The target is a transcriptional regulator from Sphingomonadaceae.

Target sequence: MAQDDQAPIAAHALQLALKAAGDNQSELARVCGCSQGAVWQMLNKPQPRLSHLYVLKVEQAYGIPRHLLRPDIYPRPIEAVQTDQVQAA

Starting binder: PHFRFFEEFKDGITEENLKRLRNLFKEYYEELKKARKNGDEKKVREVKKAAVKATFDIAREDFVRRLKKEGKSEKRAQRKIDVRYEVELLMAQ

Predicted complex (target, then binder):
Amino acid sequence: MAQDDQAPIAAHALQLALKAAGDNQSELARVCGCSQGAVWQMLNKPQPRLSHLYVLKVEQAYGIPRHLLRPDIYPRPIEAVQTDQVQAA
Amino acid sequence: PHFRFFEEFKDGITEENLKRLRNLFKEYYEELKKARKNGDEKKVREVKKAAVKATFDIAREDFVRRLKKEGKSEKRAQRKIDVRYEVELLMAQ
Repeated sequence: MAQDDQAPIAAHALQLALKAAGDNQSELARVCGCSQGAVWQMLNKPQPRLSHLYVLKVEQAYGIPRHLLRPDIYPRPIEAVQTDQVQAA
Repeated sequence: PHFRFFEEFKDGITEENLKRLRNLFKEYYEELKKARKNGDEKKVREVKKAAVKATFDIAREDFVRRLKKEGKSEKRAQRKIDVRYEVELLMAQ
């Protein structure tokens, strides 16, 4: 049901990665292990999204889940499993 | 997980705010259960988003205080919490 919104979600997640980097494209590039020019290119596409090459690095660095960064590649986890994780405490 | 973030930060939350959050989560689970039983997917998303917003309204200062204790500046702590809030909202969709 959220699949109609995959491109806006990915674009928003990329903007959140840039925000986490302090709005500094060079810092995001360092986290990704790519050039600042590559970050610039991803941000300036008609439908911005993080390259699949950097998804796990950004997830590790900033806690932005892979299924938000690239919902076209990583499916959303099944919701019923997550309900049990919140019940403690 | 929408509340794994909470588990990470709960040690820094005041007892008063922990009480508020427990009551919020109790109400959230009841509302979520009703919406799922009715098959109302729009309501499910609305209930989740409301819970995320209320969680951060209650505990934002506690989250920031925890991050500053870990060595982050005020500005960097606020930024991390802002990013996490938006992540949680996206996950609630």

Every structure and binding outcome here comes from computation rather than experiment.

## Position 87

The starting binder is the first reference. Its Val87, in helix 4, packs on target Ile64 and Pro65. Does Val87→Phe improve complementarity?

No, predicted binding worsens sharply. The ring also reaches target Gly63 and Leu68, but the binder shifts, losing its salt bridges to target Glu79 and its hydrogen bond to Gly63. Phenylalanine is probably too bulky here.

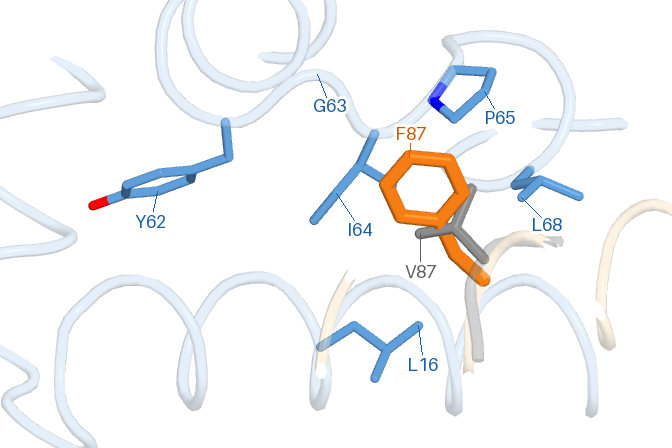
Val87→Phe near target Ile64, Pro65 and Leu68, with the old side chain gray, the new one orange and target residues blue. Throughout, dashed lines are the polar contacts of just the one model drawn; the discussion ignores those that don't recur across predictions.

## Position 2

Binder His2, in a loop, grazes target Gln82. Should His2→Leu be prioritized?

Not particularly; predicted binding is about unchanged. Leucine only brushes target Gln85. The salt bridges to target Glu79 disappear here too, suggesting they are dispensable.

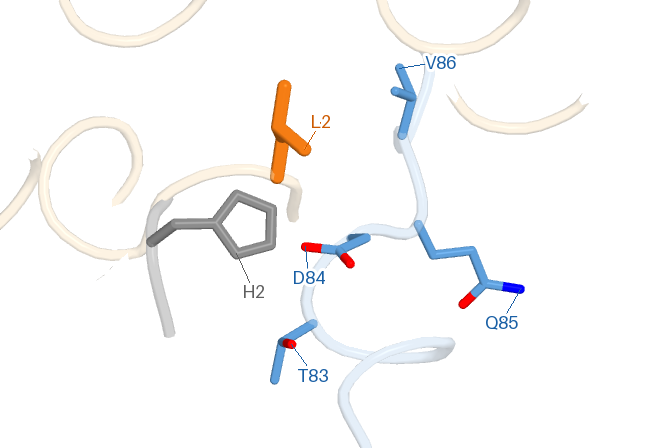
His2→Leu near target Gln85, with the old binder laid onto the new pose.

## Positions 7 and 79

Binder Glu7, in helix 1, skims target Ala88 and Ala89, while Arg79, in helix 4, rests on target Gly22. Is Glu7→Asp/Arg79→His a gain or a loss?

Seemingly a wash in the predictions. Asp7 makes no steady contact, while His79 packs on target Lys19 and hydrogen-bonds to its backbone, perhaps replacing what arginine offered.

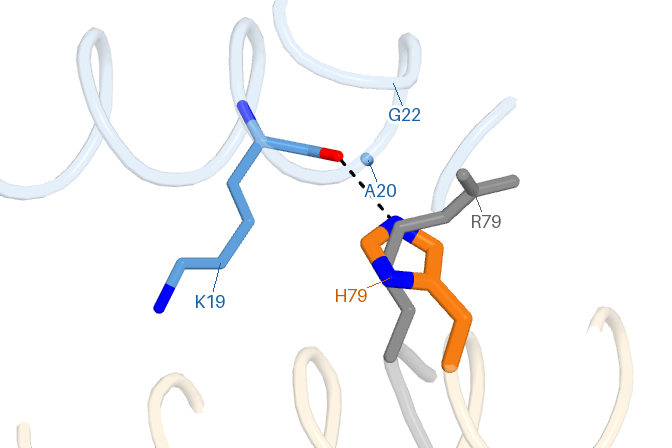
Arg79→His beside target Lys19, Ala20 and Gly22.

## Position 84

Binder Arg84, in helix 4, hydrogen-bonds to the backbone of target Gly63. Does Arg84→Trp improve the fit?

No, predicted binding stays about level. Tryptophan finds no steady partner, but the pose shifts and binder Val87 reaches target Leu68, possibly offsetting the lost bond.

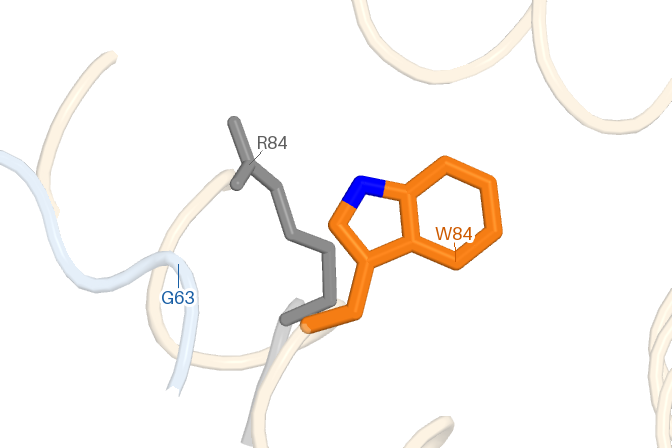
Arg84→Trp near target Gly63.

## Position 84 again

The reference still has Arg84 bonded to target Gly63. Does Arg84→Gln deserve priority?

Yes, predicted binding rises, and this mutant becomes the reference. Glutamine hydrogen-bonds to the backbone of both target Tyr62 and Gly63. Binder Val87 again reaches target Leu68, but since tryptophan allowed that too, the amide's fit to the backbone is the likelier explanation.

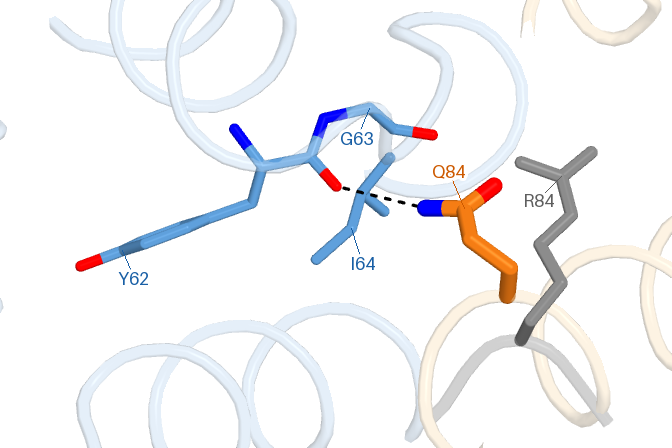
Arg84→Gln beside target Tyr62, Gly63 and Ile64.

## Position 61

Binder Glu61, in helix 3, has no steady target contact. Does Glu61→Asp come out ahead or behind?

Apparently neither, as modelled. The shorter acid also stays off the target, and binder Val87 slips from target Leu68 at no evident cost.

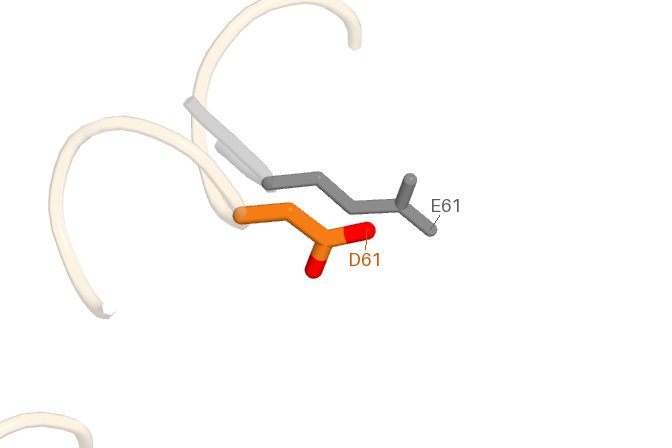
Glu61→Asp, with no target residue close enough to draw.

## Positions 80 and 86

In binder helix 4, Lys80 grazes target Tyr62 and Glu86 packs on target Leu16. Does Lys80→Arg/Glu86→Asp make the surfaces more complementary?

No, predicted binding worsens. Arg80 only skims the target, while Asp86 keeps Leu16 and forms a salt bridge with target Lys19. The pose shifts and binder Gln84 loses its backbone bonds, a plausible cost that cannot be assigned to either mutation alone.

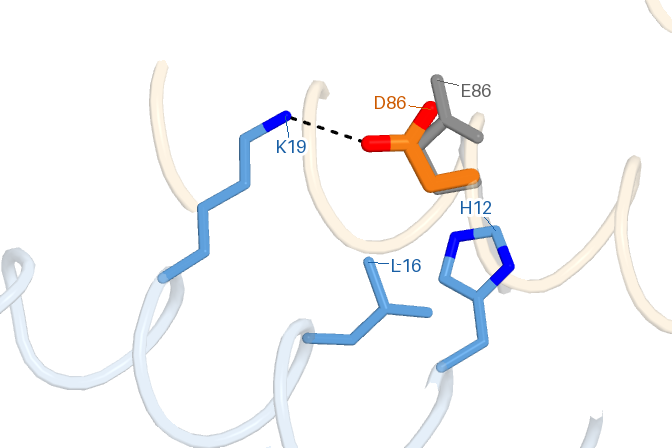
Glu86→Asp near target His12, Leu16 and Lys19.

## Positions 80 and 90

Binder Lys80 lies lightly against target Tyr62, and Leu90, also in helix 4, packs on target His12 and Leu68. Should Lys80→Glu/Leu90→Trp be made first?

No, deprioritize it; predicted binding falls. Glu80 makes only glancing contacts. Trp90 additionally covers target Ile9, Ala13 and Leu16, but the binder shifts and its Val87 leaves target Leu68. The ring may crowd the site, though the charge reversal could also be responsible.

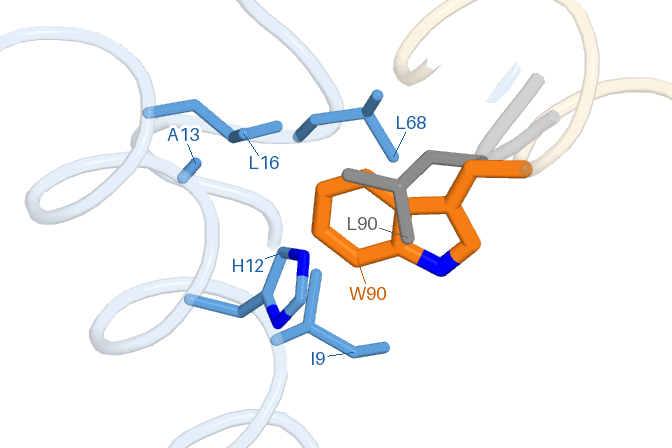
Leu90→Trp among target Ile9, His12, Ala13, Leu16 and Leu68.

## Positions 31 and 91

Binder Glu31, in helix 2, has no steady contact. Met91, in helix 4, packs on target Pro65, Leu68 and Arg76 and makes a backbone hydrogen bond to Arg76. Is Glu31→Lys/Met91→Ala a gain or a loss?

Seemingly a gain in predicted binding, and it becomes the reference. Lys31 stays off the target. Ala91 keeps Leu68 and the backbone bond, while binder Leu90 now also reaches target Ile9 and Ala13. A smaller neighbor may let the leucine settle in, although neither mutation is tested alone.

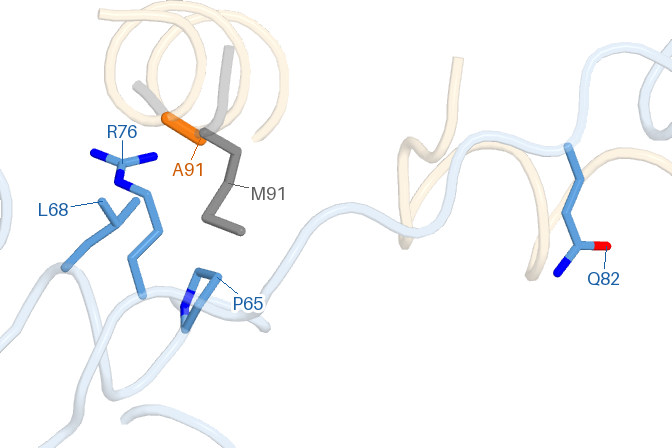
Met91→Ala near target Pro65, Leu68 and Arg76.

## Positions 79 and 90

Binder Arg79 now bonds to the backbone of target Ala20 and rests on Gly22. Binder Leu90 sits among target Ile9, His12, Ala13 and Leu68. Does Arg79→Tyr/Leu90→Tyr improve complementarity?

No, predicted binding is far worse. The complex cannot be modelled reliably, so no new contacts can be described. Bulk at position 90 is a suspect, given the tryptophan mutant, but Tyr79 could contribute.

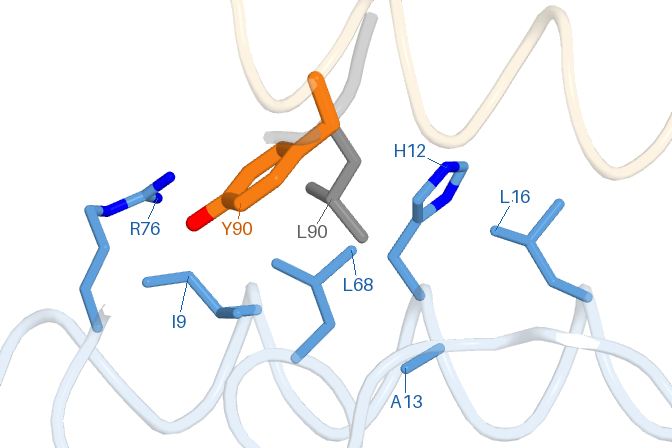
Leu90→Tyr with target Ile9, His12, Ala13, Leu16, Leu68 and Arg76.

## Position 7

Binder Glu7 now brushes target Gln85. Is Glu7→Leu worth prioritizing?

There is no particular reason to; predicted binding holds steady. Leucine packs on Gln85, and binder Phe3 and Phe25 meet target Val86 and Ala89, respectively. Extra packing on this end of the target seems to add little.

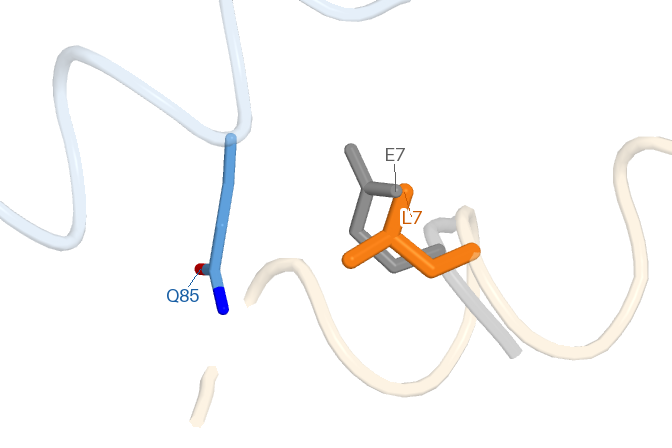
Glu7→Leu beside target Gln85.

## Position 83

Binder Val83, in helix 4, packs on target Lys19 and Ala20. Would Val83→Phe help or hurt?

It seems to hurt, with a large predicted loss. The ring contacts target Leu16, Ala20 and Ile64, and the pose shifts. Binder Arg79, Gln84 and Glu86 lose their contacts with target Gly22, Tyr62 and Leu16, respectively, suggesting that the ring pries the helix out of place.

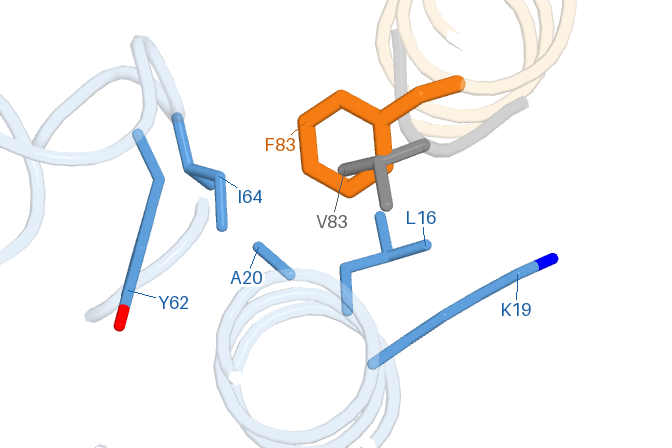
Val83→Phe among target Leu16, Lys19, Ala20, Tyr62 and Ile64.

## Positions 22 and 25

In binder helix 2, Arg22 packs on target Ala89 and Phe25 has no steady partner. Does Arg22→Lys/Phe25→Arg give a better fit?

No, predicted binding is about the same. The pose shifts and neither new residue holds a contact, so touching Ala89 appears optional.

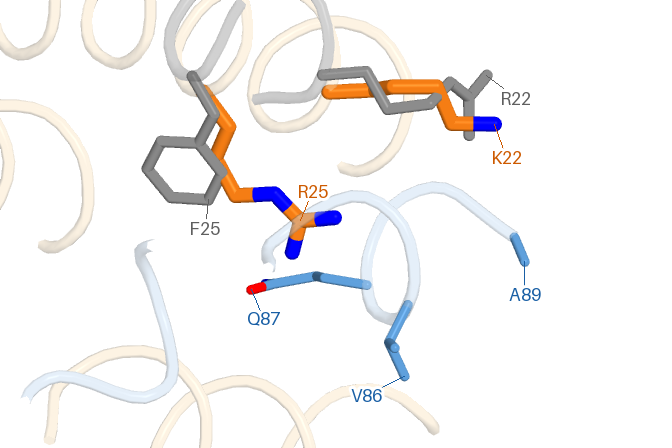
Arg22→Lys/Phe25→Arg near target Val86, Gln87 and Ala89.

## Position 18

Binder Leu18, in helix 2, makes no steady target contact. Should Leu18→Ile move up the queue?

Nothing argues for it; predicted binding is essentially unchanged. Isoleucine is similarly hydrophobic and likewise stays off the target.

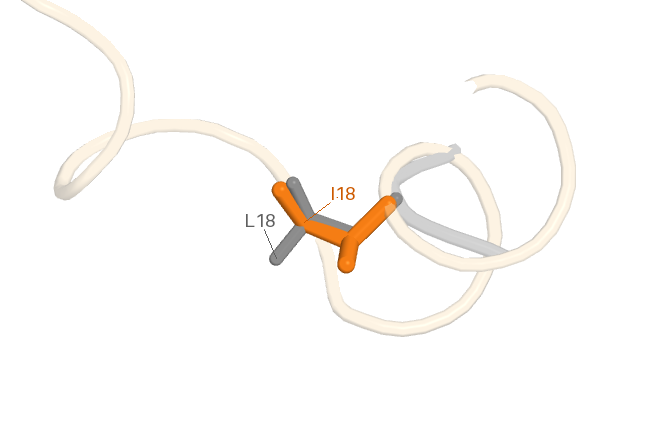
Leu18→Ile, with the old binder laid onto the new pose and no target residue close enough to draw.

## Positions 25 and 79

Binder Phe25 lacks a steady partner, while Arg79 engages target Ala20 and Gly22. Is Phe25→Met/Arg79→Asn a gain or a loss?

Seemingly neither, by prediction. In a shifted pose, Met25 grazes target Gln87 and Asn79 bonds to the backbone of target Lys19. Arginine appears replaceable here.

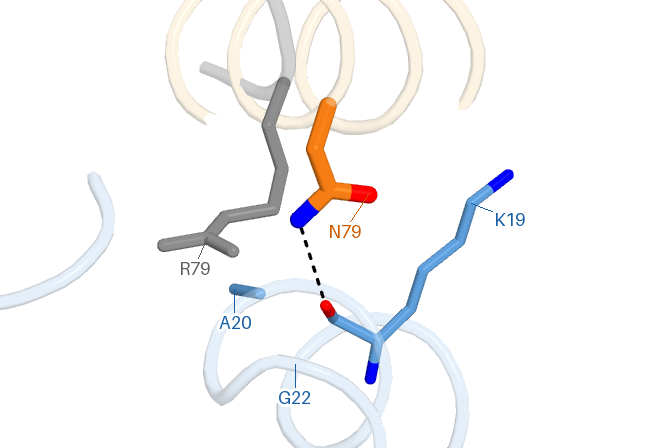
Arg79→Asn beside target Lys19, Ala20 and Gly22.

## Positions 36 and 79

Binder Arg36, in helix 2, forms a salt bridge with target Glu79, and binder Arg79 contacts target Ala20 and Gly22. Does Arg36→Tyr/Arg79→Val improve complementarity?

No, predicted binding barely moves. Tyr36 hydrogen-bonds to target Glu79 and packs on Val81, while Val79 only skims target Lys19 and Ala20. Either both arginines matter little or the changes offset each other.

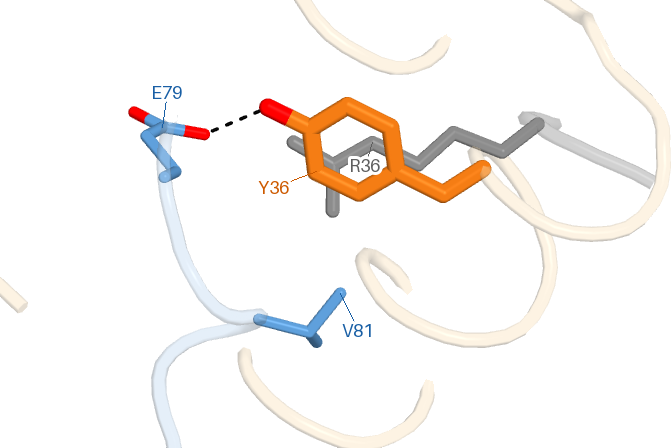
Arg36→Tyr beside target Glu79 and Val81.

## Positions 22 and 66

Binder Arg22 rests on target Ala89, and Arg66, in helix 3, has no steady contact. Does Arg22→Lys/Arg66→Glu merit priority?

Not especially; predicted binding is about unchanged. Lys22 just brushes Ala89, and the charge reversal at 66 probably lies too far from the target to matter.

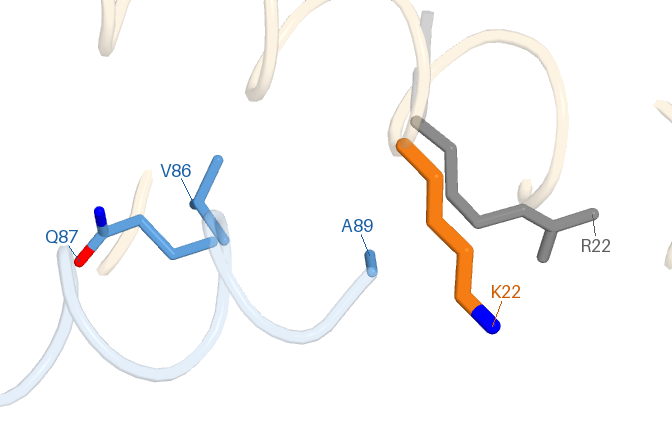
Arg22→Lys near target Val86, Gln87 and Ala89.

## Positions 18 and 79

Binder Leu18 is off the interface, and Arg79 meets target Ala20 and Gly22. Does Leu18→Gln/Arg79→Gln come out ahead or behind?

Seemingly behind; predicted binding falls. The pose shifts, Gln18 makes no steady contact, and Gln79 bonds to the backbone of target Lys19. Histidine and asparagine make that bond without a loss, so the contacts do not explain this result. A polar residue at 18 might unsettle the binder's own packing.

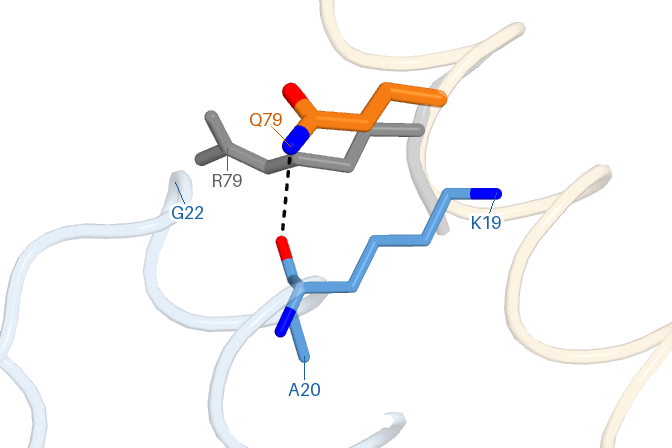
Arg79→Gln beside target Lys19, Ala20 and Gly22.

## What the target wants

The best design carries Glu31→Lys/Arg84→Gln/Met91→Ala. Its interface is modelled with confidence, and its predicted binding is far better than the starting binder's.

Final binder: PHFRFFEEFKDGITEENLKRLRNLFKEYYEKLKKARKNGDEKKVREVKKAAVKATFDIAREDFVRRLKKEGKSEKRAQRKIDVQYEVELLAAQ

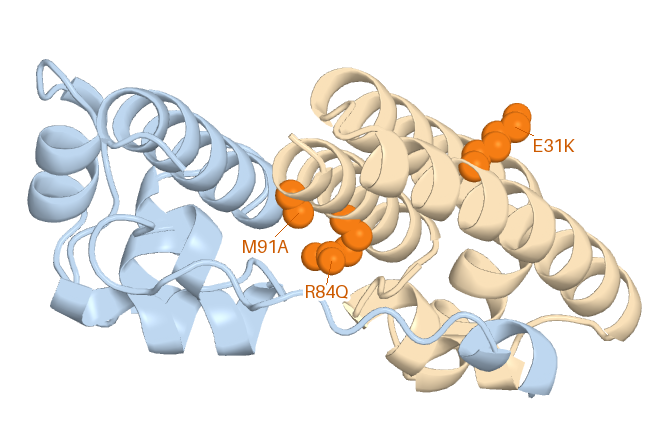
The final complex, with the target pale blue, the binder pale orange and side chains that differ from the start as orange spheres.

The predictions favor an interface carried by binder helix 4, with modestly sized hydrophobic side chains: Val83 on target Lys19 and Ala20, Val87 on target Ile64 and Pro65, and Leu90 among target Ile9, His12, Ala13 and Leu68. They favor glutamine at binder position 84, bonding to the target backbone at Tyr62. Alanine at 91, tested only alongside Lys31, suffices to keep the contact with target Leu68 and the backbone bond to Arg76.

Binder position 79 accepts several side chains, and contacts with target Glu79 and the C-terminal residues appear negotiable. The predictions most clearly discourage phenylalanine at binder positions 83 and 87. Paired mutations also counsel caution with aromatics at 90, changes at 80 and 86, and a polar residue at 18. On this target, touching more residues seems to matter less than keeping helix 4 well seated.